Substitutions in a helical minibinder against the transcriptional regulator MraZ

The surface this binder covered was mostly one long helix near the target's C-terminus, where leucines, alanines and a tyrosine formed a greasy stripe bordered by charged side chains. The target's N-terminus and a short loop made a second patch nearby. The target was MraZ from Candidatus Blackburnbacteria, possibly just one domain of it, and the binder was a 79-residue design with four helices. Every structure and effect described here came from computational prediction, and none was measured.

Target sequence: MLLGQYIQKIDQKGRTILPAKIKKEIGQKVILSRWYENSLAIFEGVAWNKIIQEATLGLSVSEAARDTQRFLLGGAYEVELDDKGRFLIPYILREFGKFSVEIIFLGLGNRVEIWDRKLWEEREEKITKEAEKLLERAQGVYNEH

Starting binder: DPLYRRIRRRVARILSAPEAATRSDLETLLRMVVAFINRVRGDPNASGEAKRQLRDVIRLFARVYAEFREEFEDIVASN

Modelled complex:
Amino acid sequence: MLLGQYIQKIDQKGRTILPAKIKKEIGQKVILSRWYENSLAIFEGVAWNKIIQEATLGLSVSEAARDTQRFLLGGAYEVELDDKGRFLIPYILREFGKFSVEIIFLGLGNRVEIWDRKLWEEREEKITKEAEKLLERAQGVYNEH
Amino acid sequence: DPLYRRIRRRVARILSAPEAATRSDLETLLRMVVAFINRVRGDPNASGEAKRQLRDVIRLFARVYAEFREEFEDIVASN
């Protein structure tokens, strides 16, 4: 189970290092793909096939299903990690993610997401504030005596 | 802390297959998180570890919330 946030640097050529704790749990050949909200995702092959199948389930003939497949498959690259977990993020994916100097790896169980650090911090702050407001309302509903 | 570990496990399960998450899965997570908040914030002597775990729980919940905003809003509105 992959959970956690890890800050890494990415150089001008797109080279970075997969965090050691994540590297221990995945193989050396992975799929690097576009993901949602200007993020990227790393999958192992079996998890990737399942994700694609499930993401298009029930939508196989619709325009929405075809657009989902185009977005995911059209932005997917097979990448090989070296012994230290180093790999290259292709330029087109770095541009999609709006990567600057620092990036964050997020463990999410079946995948690892990669975000520009500043974009993630802004999104996490916004999402957390929204979630806290919902939790406060839920406390009011569930704490009835 | 058993509740903390259960929350982490449920979050990871939901995030690994979001399309398979049911309304019941989400409501159960919400109730578990609220229970954890109540326990830690209701304890004036809560340890530093408990407070760190609370921040982590809220952060993890927020990531599930981002995937299921409308569902969580409906769950809270329905109760």
């Amino acid at each position: 189970m992959l959970l956690g946030q890890y800050i890494q640097k990415i150089d001008q050529k797109g080279r970075t290092i997969l965090p050691a704790k994540i590297k221990k749990e995945i193989g050396q050949k992975v799929i690097l793909s576009r993901w949602y909200e200007n993020s990227l995702a790393i999958f192992e092959g079996v998890a990737w096939n399942k994700i694609i199948q499930e993401a298009t389930l029930g939508l196989s003939v619709s325009e929405a299903a075809r657009d989902t497949q185009r977005f995911l498959l059209g932005g997917a690259y097979e990448v090989e990690l070296d012994d230290k977990g180093r790999f290259l993020i292709p330029y087109i994916l770095r541009e999609f993610g709006k990567f600057s100097v620092e990036i964050i790896f997020l463990g999410l169980g079946n995948r690892v997401e990669i975000w520009d650090r500043k974009l993630w911090e802004e999104r996490e702050e916004k999402i957390t504030k929204e979630a806290e407001k919902l939790l406060e309302r839920a406390q009011g509903v569930y704490n009835e005596h | 802390d058993p509740l903390y570990r259960r929350i982490r496990r449920r979050v990871a399960r939901i995030l690994s297959a979001p399309e398979a998450a049911t309304r019941s899965d989400l409501e159960t997570l919400l109730r578990m998180v609220v229970a954890f908040i109540n326990r830690v914030r209701g304890d004036p002597n809560a340890s530093g570890e408990a407070k760190r775990q609370l921040r982590d729980v809220i952060r993890l919940f927020a990531r599930v919330y981002a995937e299921f905003r409308e569902e969580f809003e409906d769950i809270v509105a329905s109760n």

In the starting model, binder helices 2, 3 and 4 gathered around the target's stripe, which ran through Ile127, Ala131, Leu134, Leu135, Ala138 and Tyr142. Binder helix 1 lay against target Leu3, Leu108 and Gly109. Each trial changed the best design so far and was compared with it. Substitutions always refer to the binder.

Trial 1 made R9Y in helix 1 and was predicted to be neutral. Neither the arginine nor the tyrosine kept a steady contact with the target, so the aromatic ring apparently found nothing to bury itself against.

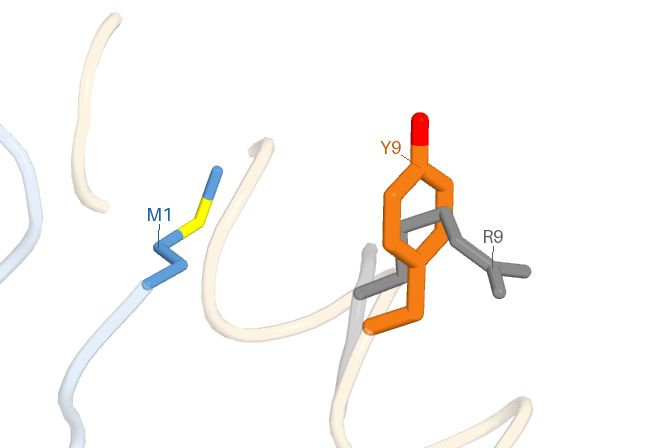
R9Y beside target Met1, with the old side chain in gray, the new one in orange and target residues in blue. In every panel, a dashed line is a polar contact in that particular model; the text follows the consensus of the predictions, so the two can differ.

Trial 2 combined R8K and E19D, and predicted affinity stayed about level. Binder Glu19, in the loop after helix 1, had sat near the like charge of target Glu54, whereas the shorter aspartate formed a salt bridge with target Lys50. In helix 1, Lys8 gave up the arginine's faint contact with target Leu3. The tidier charge pairing brought no net gain, perhaps because exposed salt bridges compete with water.

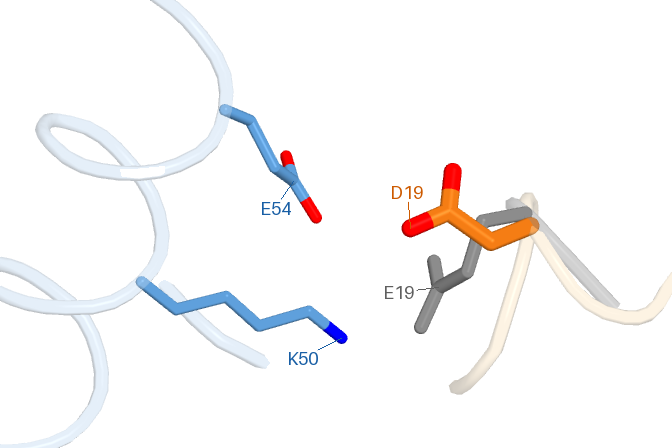
E19D with target Lys50 and Glu54, the old binder superimposed on the new pose.

In trial 3, F72Y and I75V in helix 4 left the modelled interface essentially unchanged. Tyr72 rested on target Leu134 just as the phenylalanine had, so there seemed to be room for a hydroxyl. The smaller Val75 lost only a glancing contact with target Tyr142.

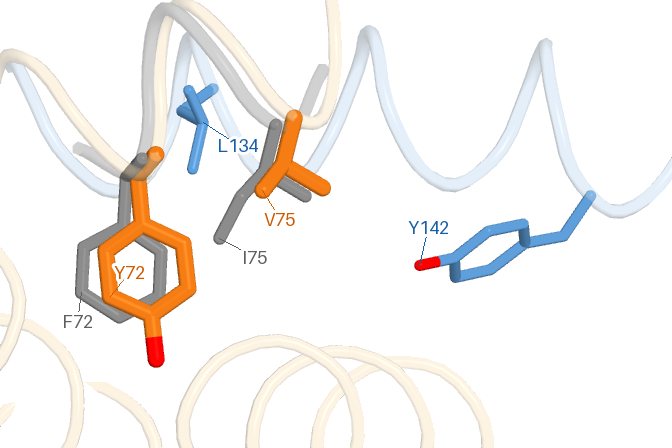
F72Y and I75V with target Leu134 and Tyr142.

Trial 4 paired N38Q with Y65F and was also predicted to be neutral. Binder Asn38 in helix 2 had hydrogen bonded to target Gln139 and Asn143, which the longer glutamine merely grazed. In helix 3, Phe65 kept the tyrosine's contacts with target Glu130, Ala131 and Leu134. Neither those hydrogen bonds nor the tyrosine hydroxyl appeared essential.

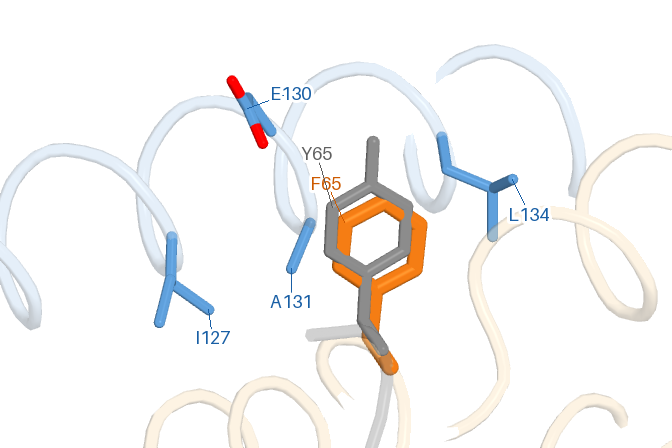
Y65F with target Ile127, Glu130, Ala131 and Leu134.

With L30I and N38G in trial 5, both in helix 2, the modelled interaction was about as strong as before. Ile30 retained the leucine's contacts with target Ala138 and Tyr142 and also reached Leu134 and Leu135. Glycine removed the hydrogen bonds at position 38 and generally makes a helix less stable. Gain and loss may have cancelled, or both may have been small.

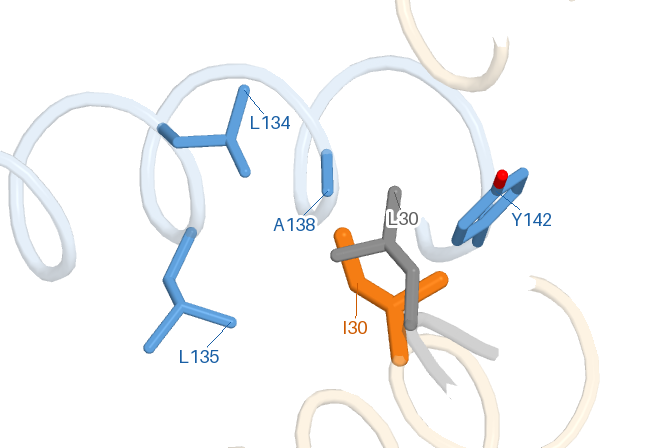
L30I with target Leu134, Leu135, Ala138 and Tyr142.

Trial 6 introduced R31A and R63A, and predicted affinity fell. Ala31 in helix 2 still touched target Tyr142. Binder Arg63 in helix 3 had brushed target Leu106, Gly107 and Leu108, but alanine made no steady contact there. Shortening that side chain may have left a gap beside the loop, although the two substitutions were not tested separately.

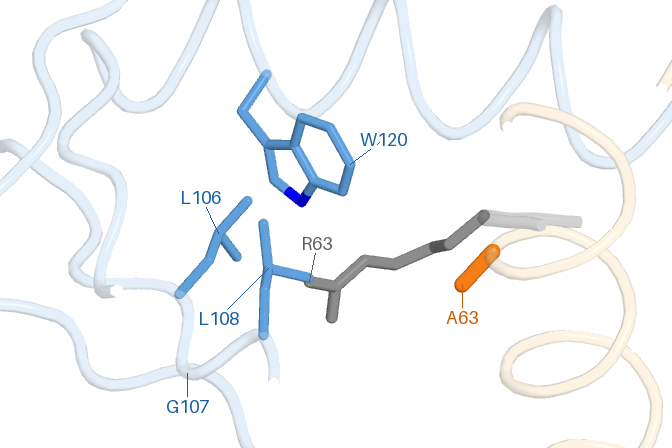
R63A with target Leu106, Gly107, Leu108 and Trp120.

Trial 7 made I58K and R63S in helix 3, and the modelled interface deteriorated. Binder Ile58 had leaned on target Glu132, yet lysine hardly met that residue despite its opposite charge. Ser63, like alanine, fell short of the loop. Binder Ala62 also lost its contacts with target Ile127 and Thr128, suggesting that the helix sat less snugly. Either substitution could have been responsible.

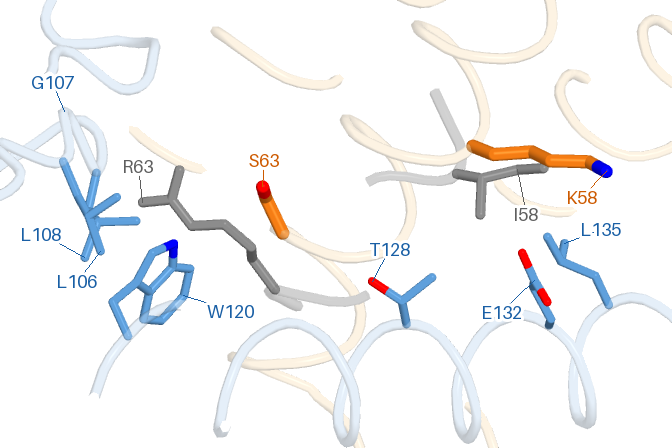
R63S and I58K with target Leu108, Trp120, Glu132, Leu135 and neighboring residues.

In trial 8, R13A and I37R made no real difference to predicted affinity. Position 13 in helix 1 had no steady target contact either way. Arg37 in helix 2 kept the isoleucine's contact with target Leu135 while adding a salt bridge to Glu136 and a hydrogen bond to Gln139. Binder Arg41 also paired with Glu136, while binder Asn38 lost its bond to Gln139. The new polar contacts may have only just repaid the cost of displacing water.

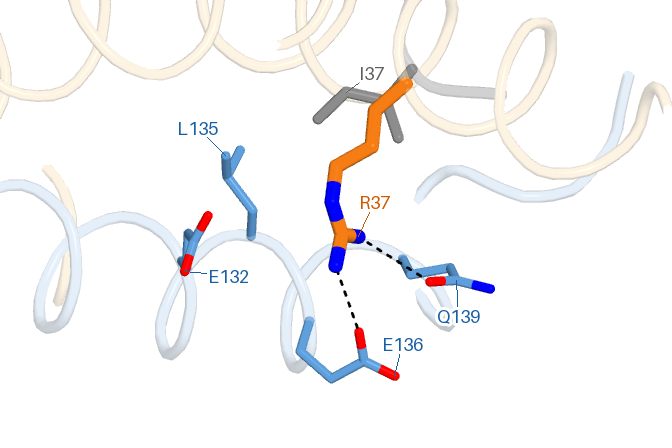
I37R with target Glu132, Leu135, Glu136 and Gln139.

F61Y and Y65F together, in trial 9, were predicted to be deleterious. Binder Phe61 in helix 3 had nestled among target Ala131, Leu134 and Leu135. Tyrosine hydrogen bonded to the backbone of Ala131 but lost Leu134, and neighboring binder Ala62 again came away from target Ile127 and Thr128. Phe65 kept its contacts and had been tolerated in trial 4, so the likelier cause was the hydroxyl at position 61 intruding into a nonpolar site.

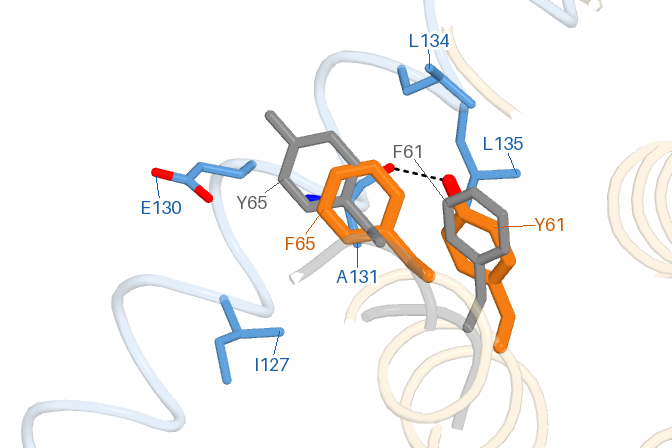
Y65F and F61Y with target Ile127, Glu130, Ala131, Leu134 and Leu135.

Trial 10 tested E27S and E73H, and the modelled interaction held steady. Position 27 in helix 2 only skimmed target Tyr142 with either residue. Binder Glu73 in helix 4 had touched target Leu134 and formed a salt bridge with Arg137. Histidine kept the first contact and replaced the second with a hydrogen bond, apparently an adequate exchange.

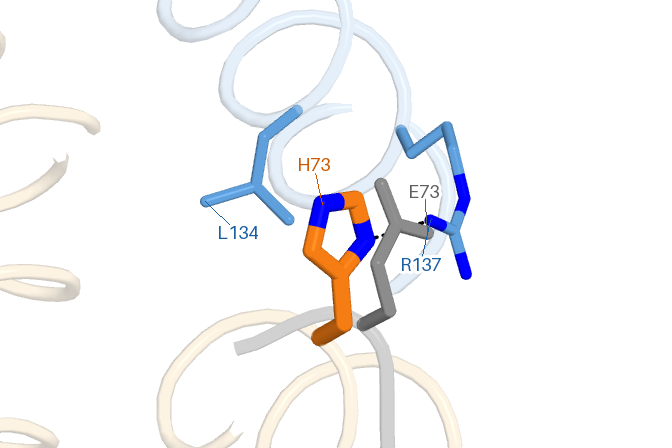
E73H with target Leu134 and Arg137.

Trial 11, with A12Q and E73Q, was expected neither to help nor to hurt. Gln12 in helix 1 lay against target Leu3, as the alanine had. Gln73 lost the salt bridge and only just reached target Leu134 and Arg137, suggesting that a neutral polar residue could stand in for the acid. Nothing had been carried forward yet, so the starting binder was still the best design so far.

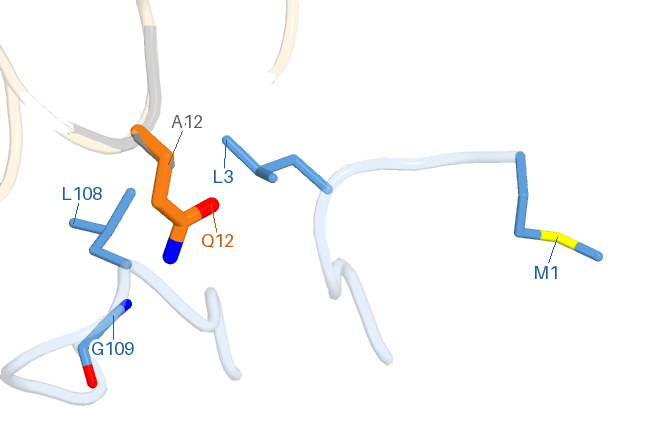
A12Q with target Met1, Leu3, Leu108 and Gly109.

Trial 12 made R63L alone, and predicted affinity rose. Where the arginine had only brushed the target's loop, leucine settled against target Leu108 and Trp120. A medium-sized nonpolar side chain can cover these hydrophobic groups without bringing a charge close to them. That reading also fit trials 6 and 7, where alanine and serine were too short to reach. R63L was carried forward.

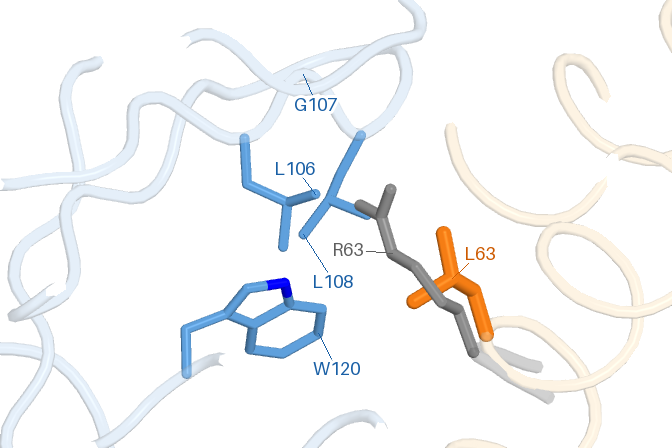
R63L with target Leu106, Gly107, Leu108 and Trp120.

Trial 13 added A12W and L60E, and the modelled interaction got stronger. In the best design so far, binder Ala12 touched target Met1, whereas the broad tryptophan ring spread across Met1, Leu2 and Leu3. In helix 3, Glu60 kept only a trace of the leucine's contact with target Leu3. Binder Ile58 also gained target Leu135, and binder Arg59 formed a salt bridge with target Glu124. Covering the hydrophobic N-terminus was a plausible source of the gain, but neither substitution was isolated. Both were kept.

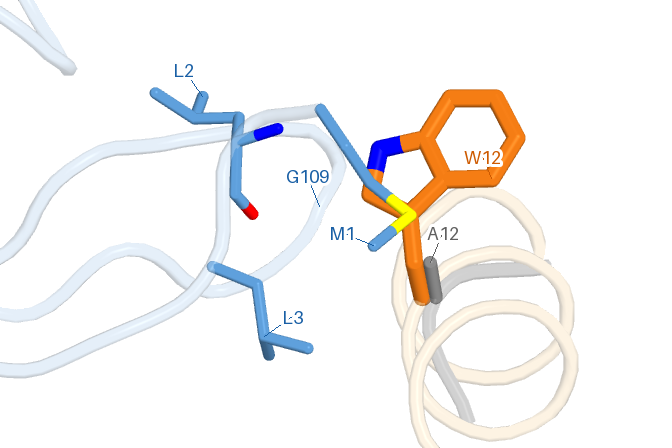
A12W with target Met1, Leu2, Leu3 and Gly109.

Trial 14 placed E73L and I75Y in helix 4 and was expected to hurt. Leu73 could not form the salt bridge with target Arg137 and made only marginal contact with it and Leu134. Tyr75 gained a hydrogen bond to target Tyr142, but binder Trp12 lost target Leu2 and binder Val76 lost target Ala138. A greasy residue beside the arginine may have been a poor match, though the tyrosine could share the blame. The pair was dropped.

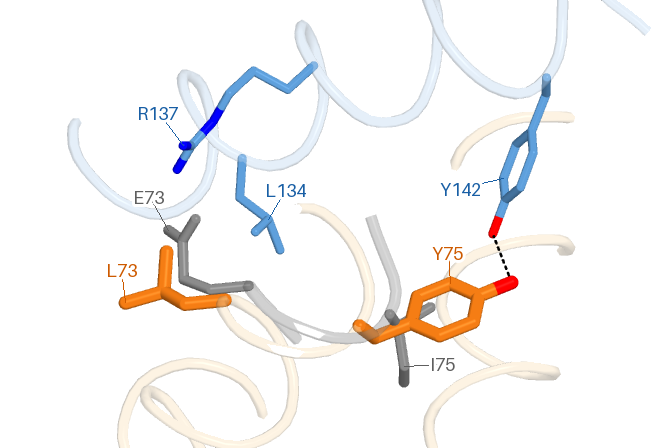
E73L and I75Y with target Leu134, Arg137 and Tyr142.

In trial 15, E73Y on its own made the modelled interaction weaker. Tyrosine still touched target Leu134 but had no interaction with Arg137. Far away, binder Leu15 and Ser16 lost target Leu108 and Gly109, a shift the local contacts did not explain. Since histidine and glutamine had been tolerated, the problem was probably a bulky, more hydrophobic residue at this site, beyond the simple loss of charge. E73Y was not kept.

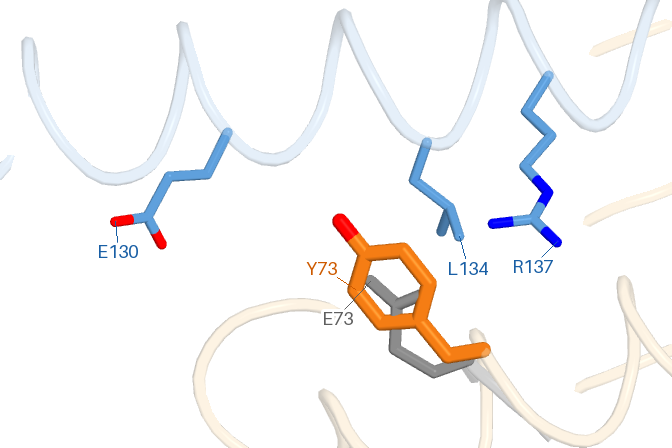
E73Y with target Glu130, Leu134 and Arg137.

Trial 16 combined Y65R with E73D, and the modelled interface improved. Binder Tyr65 had lain across target Glu130, Ala131 and Leu134, whereas arginine concentrated on Glu130, resting against it and forming a salt bridge. The shorter Asp73 let go of Leu134 but kept the salt bridge with target Arg137. A few other contacts were lost, including that of binder Ala66 with target Ile127. Matching the charges along the border of the stripe may have outweighed the lost packing, though the credit could not be divided between the substitutions. Both were kept.

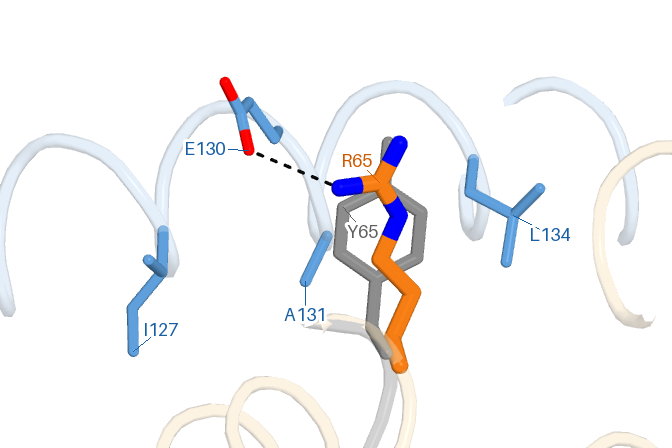
Y65R with target Ile127, Glu130, Ala131 and Leu134.

The best design overall came from trial 16 and carried A12W, L60E, R63L, Y65R and E73D. Its modelled interface was confidently predicted and far better than that of the starting binder.

Final binder: DPLYRRIRRRVWRILSAPEAATRSDLETLLRMVVAFINRVRGDPNASGEAKRQLRDVIREFALVRAEFREEFDDIVASN

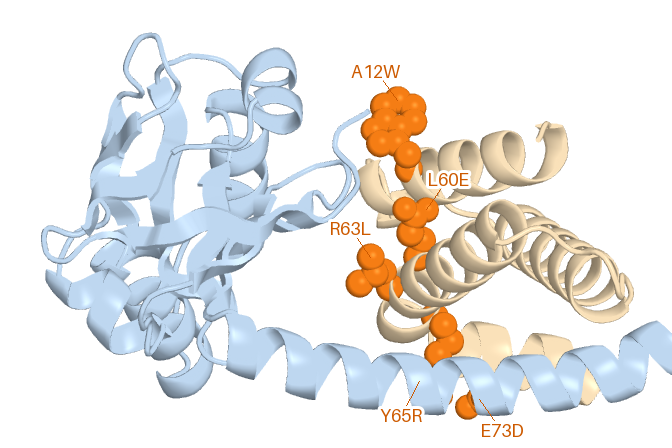
The whole final complex, with the target in pale blue, the binder in pale orange and the side chains that differ from the start as orange spheres.

Taken together, the predictions favored nonpolar side chains over the target's hydrophobic stripe. Binder Phe61 sat at its center on target Ala131, Leu134 and Leu135, supported by binder Leu30, Val33, Val34, Ile37, Ile58, Ala62, Phe72 and Val76, although several of these were never varied. The clearest single preference was leucine at binder position 63, against target Leu108 and Trp120. Tryptophan at position 12, over the target's N-terminus, was favored in combination with Glu60. Along the stripe's border, the favored pairing was arginine at 65 facing target Glu130 with aspartate at 73 facing target Arg137.

The predictions argued against tyrosine at binder position 73 and, less certainly because they came in pairs, against leucine at 73, tyrosine at 61, lysine at 58 and small residues at 63. Position 38 appeared forgiving, and extra salt bridges from positions 19 and 37 brought no predicted gain. What they favored most was covering the target's exposed hydrophobic patches with side chains large enough to reach them, while keeping complementary charges at the edge.